# Shaping a helical minibinder for a DUF2336 protein

The target is a bacterial DUF2336 domain-containing protein, or possibly one domain of it: MKGPGVPPVAPNLTEERPIGEEERISIATQVARLTVPGKVELAVKGNREVRRILSRDASSMVARAVIASPKLTEDDIVSYAASSLTHEEVLRFIADSRQWTANRQVVNALVLNPRTPPPAAIRFLKSYQTSELRALTQNRSLSAAVRQEARRLLAQRH

The starting binder has 74 residues: MKIITEDEIEELEGWLKKLKSLIEKIENLDESDEEYKLELLTNLFDIEFTINNIKSLFKDVIKRIFKSMSGEEE

Computed backbone of the complex, before any changes:
């Protein structure tokens, strides 16, 4: 796929269709060879598997480009919010999006994700029920800041 | 009860400040820099993201106005 000039993007990087394990490996190999500009282009134009891989990329520029993709679905966002491998910047952008955080499943996934920046997670706790706040205080994978805010809100409620 | 809240006004003011900051970043980019196109693109992504949040706030406020006009506001 790589040669003189820039070849057309391979169909398995842009077509939205079910993919098997062998094809997933091929996609991962192709993506791993890209430069940052190439990854940014594919973050916008690529299929769901390409976006999933790039949502974990070390470059915040690449991770940011995933969020800019016009192909994003609510299922993609739920998946990113739930995965502990998702780049912190992707989680921050999702948390800052009024559109995506209107979905309660997204908010819950963000709060439970230990990689979500604590200030972002804390903003959502005011809407949580007492039983949900109790569960958060007992979740040792969460930051101390999130657990402390959950305790503070519980104390205020009675 | 206000149809548009003080918090929402603060949100809007914050996003407008962000847009101004992003425009200033674009104005300060050096076209001769190797990274110019990528930096410009990143700023344009952030502008679009900010605009989408503003639009979402407007939709929420407009919905509340219509509910208030019909007497359905709680």
């Amino acid at each position: 796929m790589k040669g003189p000039g820039v070849p057309p993007v391979a169909p398995n990087l842009t077509e939205e269709r079910p993919i098997g394990e062998e094809e997933r490996i091929s996609i991962a190999t192709q993506v791993a060879r890209l430069t940052v500009p190439g990854k940014v282009e594919l973050a916008v134009k690529g299929n769901r598997e390409v976006r999933r891989i790039l949502s974990r990329d070390a470059s915040s520029m690449v991770a940011r480009a995933v969020i800019a993709s016009p192909k994003l679905t609510e299922d993609d966002i739920v998946s990113y919010a739930a995965s502990s491998l998702t780049h912190e910047e992707v989680l921050r952008f999702i948390a800052d999006s009024r559109q995506w955080t209107a979905n309660r499943q997204v908010v819950n996934a963000l709060v439970l994700n230990p990689r979500t920046p604590p200030p972002a997670a804390i903003r959502f706790l005011k809407s949580y029920q007492t039983s949900e706040l109790r569960a958060l205080t007992q979740n040792r994978s969460l930051s101390a800041a999130v657990r402390q805010e959950a305790r503070r809100l519980l104390a205020q409620r009675h | 009860m206000k149809i548009i809240t003080e918090d929402e006004i603060e949100e809007l003011e914050g996003w407008l400040k962000k847009l101004k900051s992003l425009i200033e970043k674009i104005e300060n980019l050096d076209e001769s820099d190797e990274e110019y196109k990528l930096e410009l693109l990143t700023n344009l992504f952030d502008i679009e993201f900010t605009i989408n949040n503003i639009k979402s706030l407007f939709k929420d406020v407009i919905k509340r106005i219509f509910k208030s006009m019909s007497g359905e506001e709680e």

The site is mostly helical. At one end, the target's Val40, Val44, Met61, Ala65 and Ala68 form a nonpolar patch beside its Arg64. The surface continues across Ile67 and Phe93 to a polar stretch running from Asp96 to Gln99. The binder lays its second helix along this site, while its first helix reaches the target's Arg98.

All structures and binding outcomes here are computed, not measured. Each step makes a pair of changes to the working design, meaning the best binder so far.

## The central phenylalanines and the first helix

The first step combines Glu11→Gln with Phe45→Ile. Glu11 forms a salt bridge with the target's Arg98. Phe45 rests on the target's Val40, Val44, Ala65 and Ala68, with a backbone hydrogen bond to its Arg64. The prediction is that the pair leaves the binder holding less tightly. Gln11 only grazes Arg98, and Ile45 keeps just Ala68. The binder's Trp15 also loses Arg98, while the binder's own Arg64 comes near that like charge. Poorer packing and poorer charge pairing may both contribute.

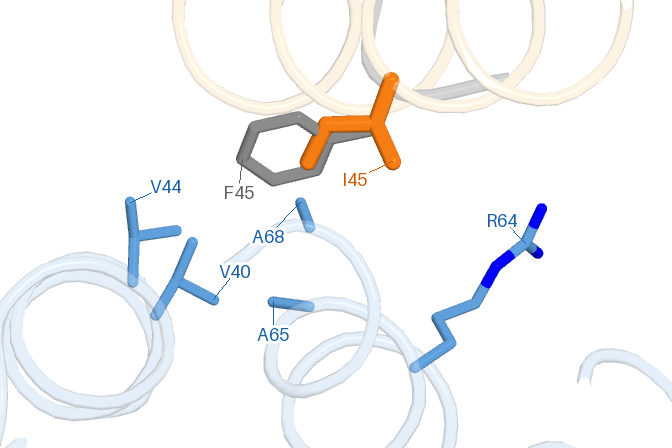
Phe45→Ile beside the target's Val40, Val44 and Ala68, with the old side chain in gray, the new one in orange and target residues in blue. Each close-up shows one of several predicted models, with close polar atoms joined by dashes; the text counts only contacts that most of the models share.

Next come Glu11→Val, again at the Arg98 salt bridge, and Phe49→Gly. Phe49 sits against the target's Ile67, Phe93, Asp96 and Ser97. Relative to the working design, the predicted interaction is far weaker, and no reliable bound structure emerges. Glycine probably leaves a gap where the ring was, and it also tends to destabilize helices.

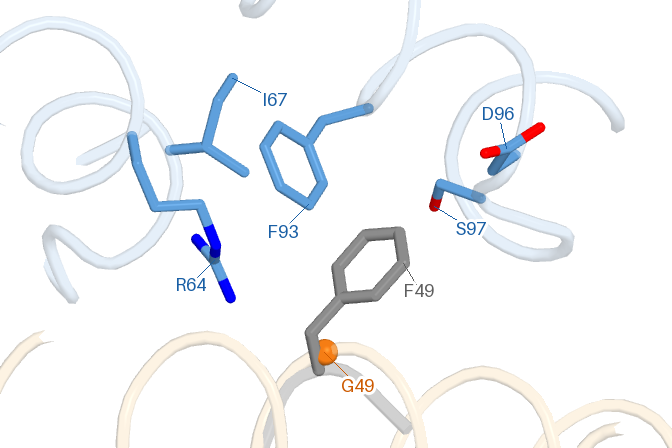
Phe49→Gly, overlaid on the working design's pose, near the target's Ile67, Phe93, Asp96 and Ser97.

Trp15→Glu replaces a ring touching the target's Arg98, while Phe45→Tyr adds a hydroxyl over the nonpolar patch. Together they are expected to make a looser binder. Glu15 finds no lasting partner, and Tyr45 keeps the target's Val44, Ala65 and Ala68 but loses Val40 and the backbone hydrogen bond. Although the binder's Glu11 now lies against Arg98, that may not offset a missing tryptophan or a hydroxyl in greasy surroundings.

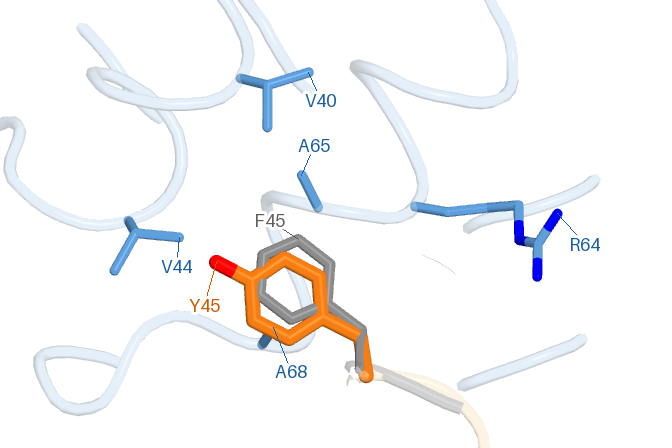
Phe45→Tyr among the target's Val40, Val44, Ala65 and Ala68.

Glu11→Lys reverses the charge facing the target's Arg98, and Phe49→Leu replaces the ring on its Ile67 and Phe93. This variant's modelled grip is far looser than before, and its position on the target is uncertain. Charge repulsion and a smaller packing surface are both plausible causes. The starting sequence remains the working design.

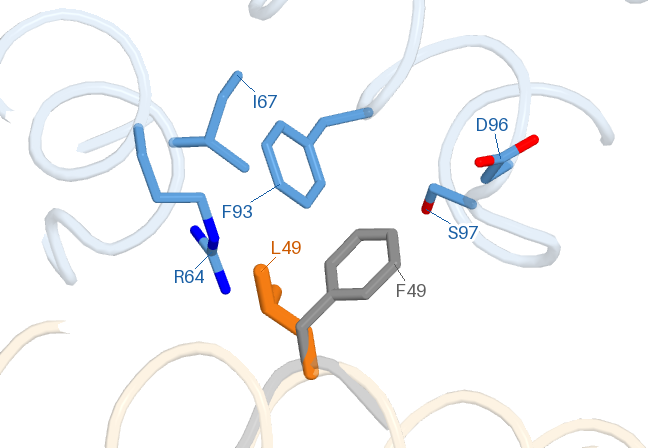
Phe49→Leu, superimposed on the working design's pose, by the target's Ile67 and Phe93.

## Along the second helix

Lys55→Asp alters a residue with no steady target contact, and Ser56→Val alters one that touches the target's Arg98. Computed against the working design, the outcome is positive for binding, and both changes are carried forward. Asp55 still has no partner, but Val56 touches the target's Gln99 as well as Arg98, and the binder's Asn52 gains a hydrogen bond to Gln99. Valine may fit better against the carbon stems of those side chains, though a charge effect from Asp55 cannot be excluded.

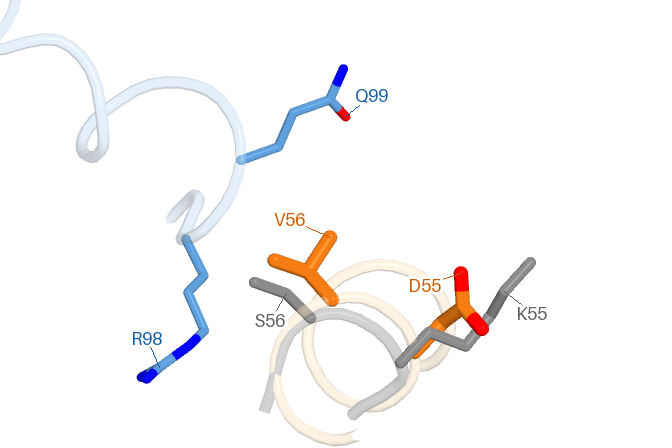
Ser56→Val and Lys55→Asp with the target's Arg98 and Gln99.

Phe45→Leu and Phe49→Ile swap out both central rings, one on the nonpolar patch and the other by the target's Ile67 and Phe93. They are predicted to leave the binder attached far less tightly. Leu45 reaches only the target's Ala65 and Ala68, and Ile49 only its Ile67. Being hydrophobic is apparently not enough without the right reach and shape.

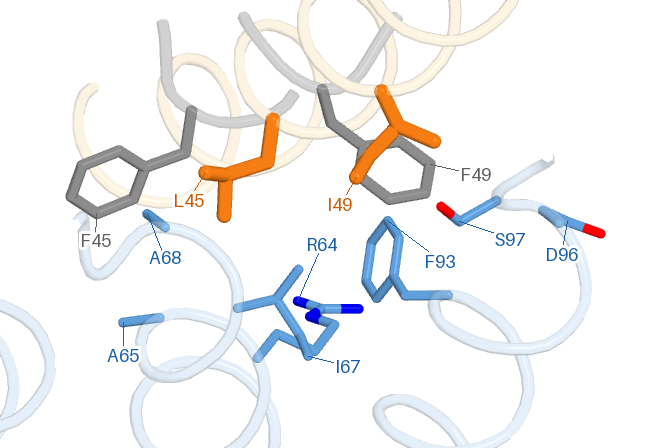
Phe45→Leu and Phe49→Ile facing the target's Ala65, Ile67, Ala68 and Phe93.

The next step pairs Asp46→Arg with Asn52→Asp. Asp46 makes a salt bridge to the target's Arg64, and Asn52 bonds to its Gln99. Compared with the working design, the computed interaction is much weaker, with no dependable placement. Setting one arginine against another is a likely cost, although the new charge at position 52 could also matter.

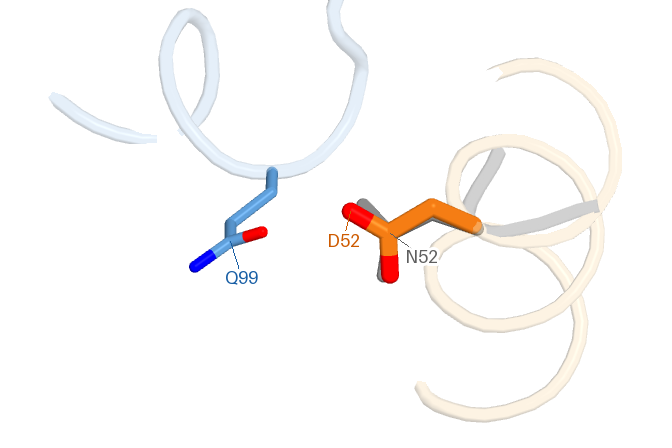
Asn52→Asp, laid onto the working design's pose, next to the target's Gln99.

## The backbone at the target's Asp96 and Arg98

Asn52→Asp, at the Gln99 contact, now comes with Asn53→Ser. Asn53 hydrogen-bonds to the target's backbone at Asp96 and Arg98. The expected result is a far looser binder, and the complex cannot be modelled with confidence. Asparagine's amide can donate and accept hydrogen bonds at once, and serine may be too short to span the same backbone groups.

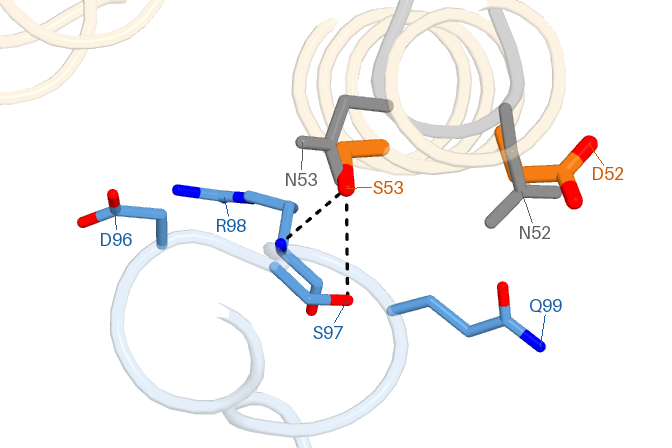
Asn53→Ser and Asn52→Asp beside the target's Asp96 to Gln99.

Asn53→Tyr puts a ring at that backbone contact, while Leu57→Asp replaces a side chain leaning on the target's Arg98. The predicted grip is far looser than before, with no clear binding arrangement. Tyrosine may be too bulky here, and aspartate gives up leucine's nonpolar surface.

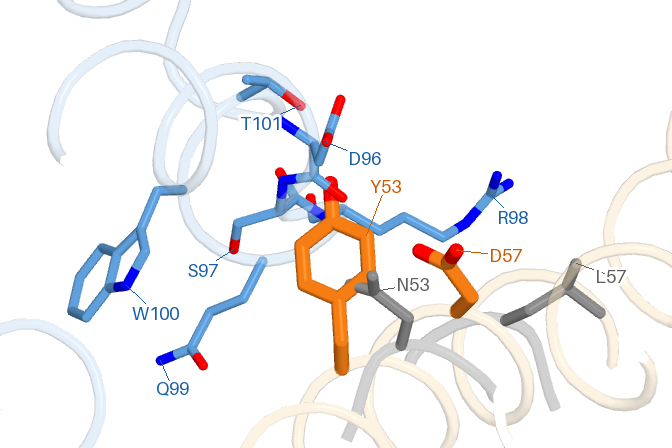
Asn53→Tyr and Leu57→Asp, overlaid on the working design's pose, along the target's Asp96 to Thr101.

## Between the target's Arg98 and its nonpolar patch

Glu11→Arg changes the salt bridge to the target's Arg98, and Phe45→His changes the ring on its Val40 and Val44. Against the working design, the computed outcome is strongly negative for binding. No trustworthy structure results, but like charges and a polar ring on a nonpolar surface could each be responsible.

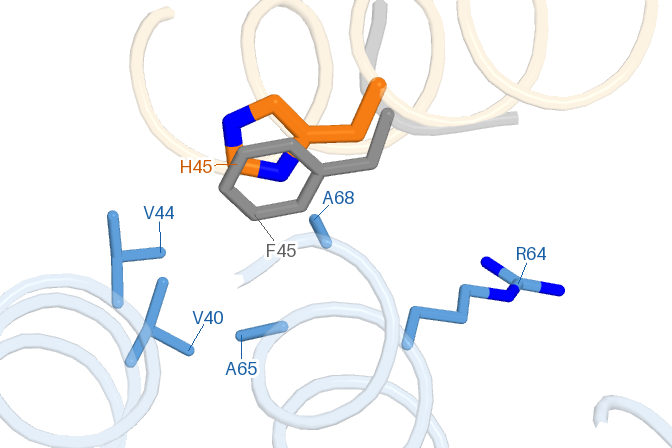
Phe45→His, placed in the working design's pose, near the target's Val40, Val44, Ala65 and Ala68.

Glu24→Lys affects a first-helix residue with no stable target contact. It comes with Val56→Asp, where valine touches the target's Arg98 and Gln99. By prediction, the pair leaves the binder holding less tightly. Lys24 stays unengaged, while Asp56 keeps both neighbors and even adds a salt bridge to Arg98. The contacts do not explain this loss.

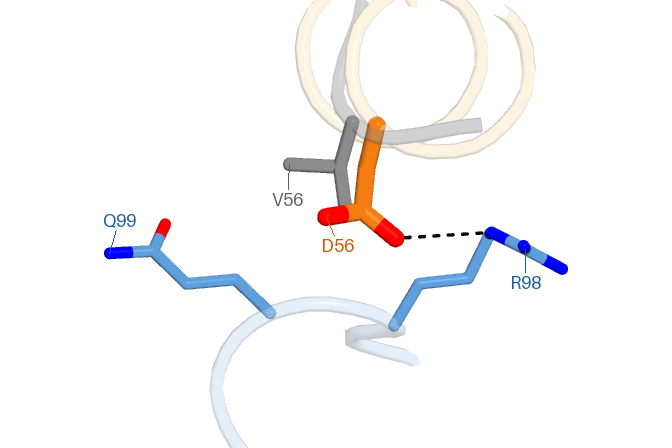
Val56→Asp with the target's Arg98 and Gln99.

Leu38→Ile and Phe45→Val both face the nonpolar end. Leu38 touches the target's Pro37, Val40 and Met61, and Phe45 covers the patch next door. Relative to the working design, the modelled interaction is far weaker, and the binder has no convincing position. Both new side chains branch close to the backbone, which may cost reach and helix stability.

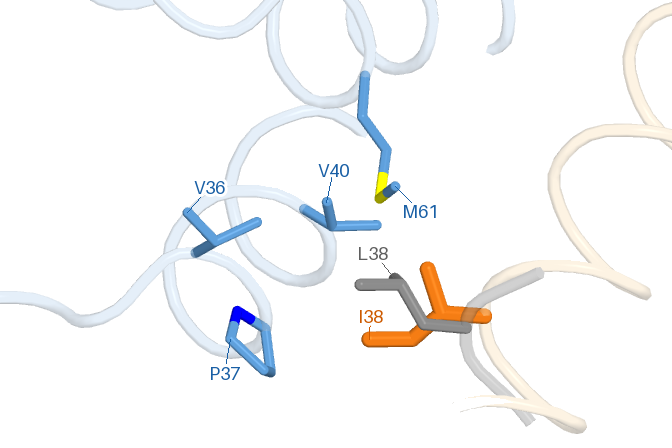
Leu38→Ile beside the target's Val36, Pro37, Val40 and Met61.

## Around the target's Arg64

Phe45→Ile removes the ring from the nonpolar patch, while Asp46→Phe puts one in place of the salt bridge to the target's Arg64. They are expected to make a much looser binder. Phe46 touches the target's Arg64 and Phe93, but Ile45 keeps only its Ala65 and Ala68. The binder's Thr42, Phe49 and Val56 also lose the target's Arg64, Ile67 and Gln99, respectively, suggesting that the whole helix sits less snugly.

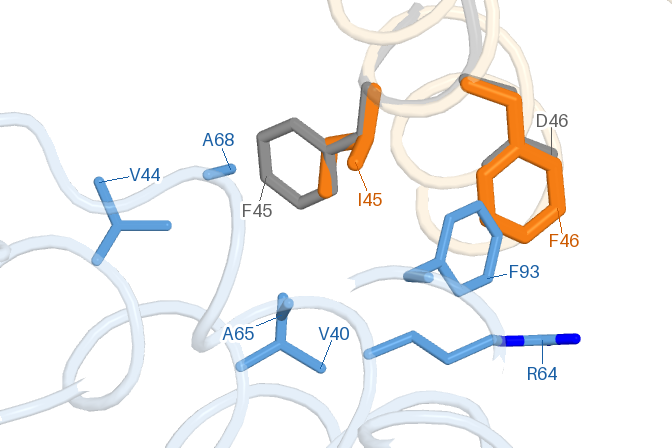
Phe45→Ile and Asp46→Phe with the target's Arg64, Ala65, Ala68 and Phe93.

Leu38→Ile, at the contact with the target's Pro37, Val40 and Met61, is now joined by Asp46→Leu opposite its Arg64. The computed grip is far looser than before, and the bound arrangement is unresolved. Every replacement of Asp46 has removed its negative charge, so the salt bridge probably matters, although none was tested alone.

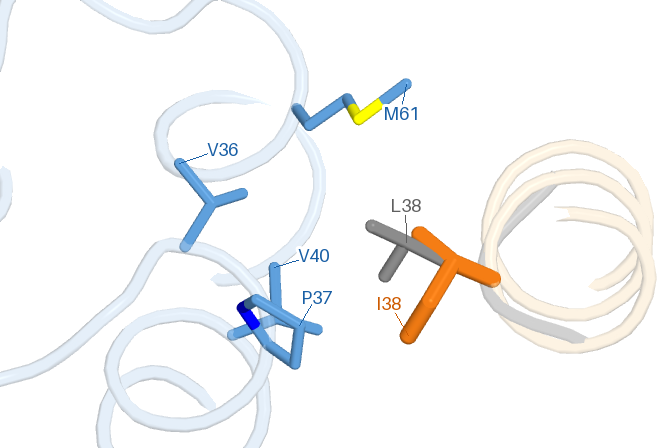
Leu38→Ile, superimposed on the working design's pose, by the target's Pro37, Val40 and Met61.

## Contacts from both helices

Glu11→Tyr replaces a charged partner of the target's Arg98, and Asn53→Ser shortens the residue bonded to the backbone there. Computed against the working design, the outcome is sharply negative for binding. There is no reliable structure to inspect, but the pair plausibly loosens the hold on both the side chain and the backbone of Arg98.

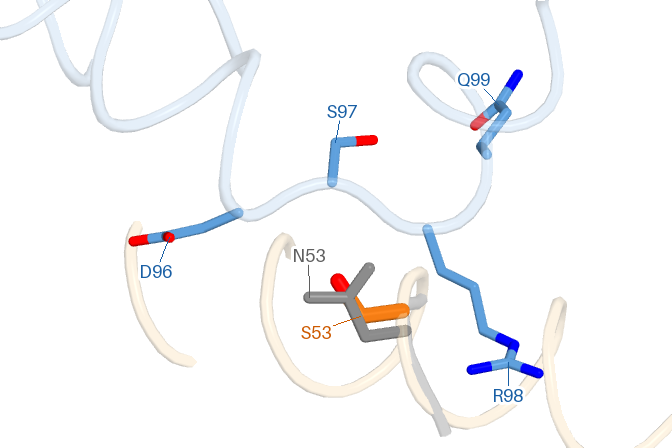
Asn53→Ser, laid onto the working design's pose, near the target's Asp96 to Gln99.

Trp15→Glu, at a residue that touched the target's Arg98 in the starting design, is paired with Asn53→Tyr at the backbone contact. The prediction has the binder holding far less tightly, without a settled position. With both smaller and larger replacements faring poorly, Asn53's geometry seems important, though its companion changes may share the blame.

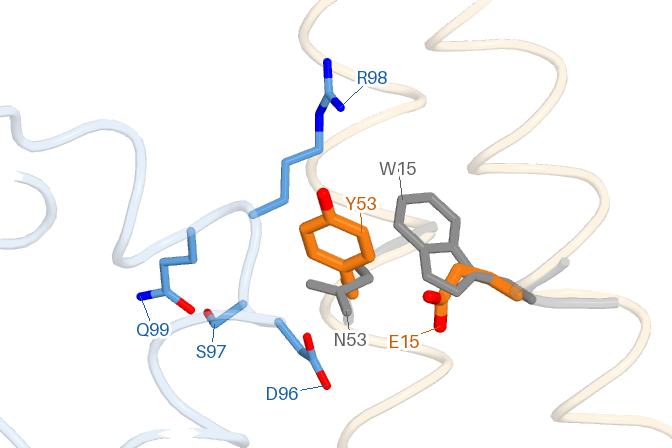
Asn53→Tyr and Trp15→Glu, overlaid on the working design's pose, with the target's Asp96 to Gln99.

Glu6→Asp shortens a first-helix residue with no steady partner on the target. Thr42→Phe enlarges a second-helix residue that touches the target's Arg64. Relative to the working design, the predicted interaction is far stronger, and both changes are kept. Asp6 remains unengaged, while Phe42 spreads across the target's Val40, Met61, Arg64 and Ala65. The binder's Phe45 regains its backbone hydrogen bond to that arginine, and Leu38 lets go of the target's Pro37. The ring probably covers nonpolar surface that threonine could not reach, though this step does not separate the two changes.

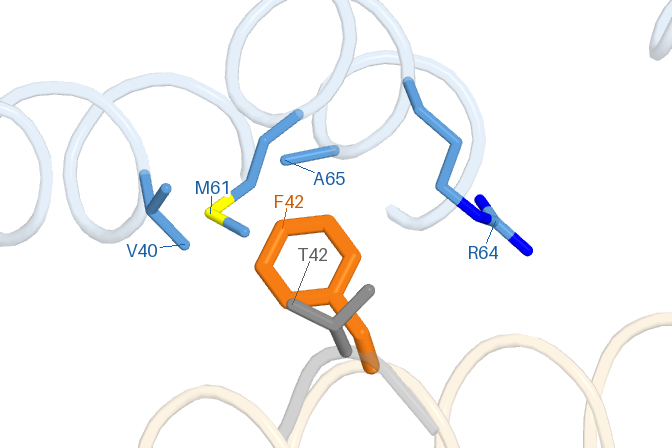
Thr42→Phe among the target's Val40, Met61, Arg64 and Ala65.

## What this target wants from a binder

The best design carries Glu6→Asp, Thr42→Phe, Lys55→Asp and Ser56→Val. Its interface is modelled with confidence, and it is predicted to bind far better than the start.

Its sequence is: MKIITDDEIEELEGWLKKLKSLIEKIENLDESDEEYKLELLFNLFDIEFTINNIDVLFKDVIKRIFKSMSGEEE

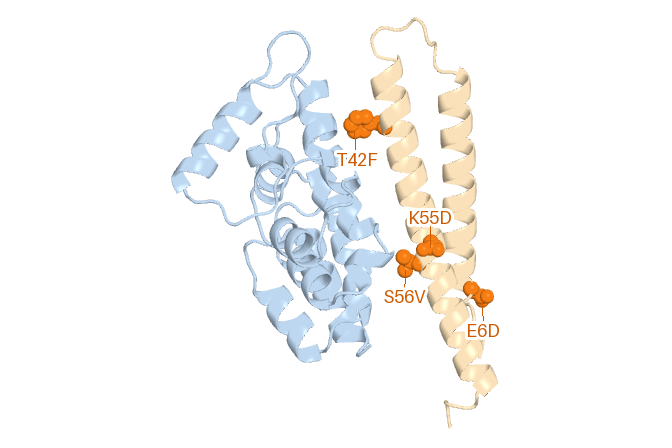
The final complex, with the target in pale blue, the binder in pale orange and side chains that differ from the start as orange spheres.

The predictions favor a stripe of phenylalanines along the binder's second helix. Phe42 and Phe45 cover the nonpolar patch, flanked by Leu38, and Phe49 lies against the target's Ile67 and Phe93. Beside this stripe, an acidic residue at binder position 46 pairs with the target's Arg64.

At the polar end, they favor the binder's Asn53 for the target's backbone and Asn52 for its Gln99. The target's Arg98 receives both nonpolar packing, from the binder's Val56 and Leu57, and opposite charges, from its Glu8, Glu11 and Asp60.

Because changes came in pairs, lessons about single binder positions are inferences. With that caution, the predictions argue against smaller or more polar residues at 45, smaller ones at 49, losing the acid at 11 or 46, and resizing Asn53. They also favor valine over aspartate at 56, a reminder that an extra salt bridge need not make a better design.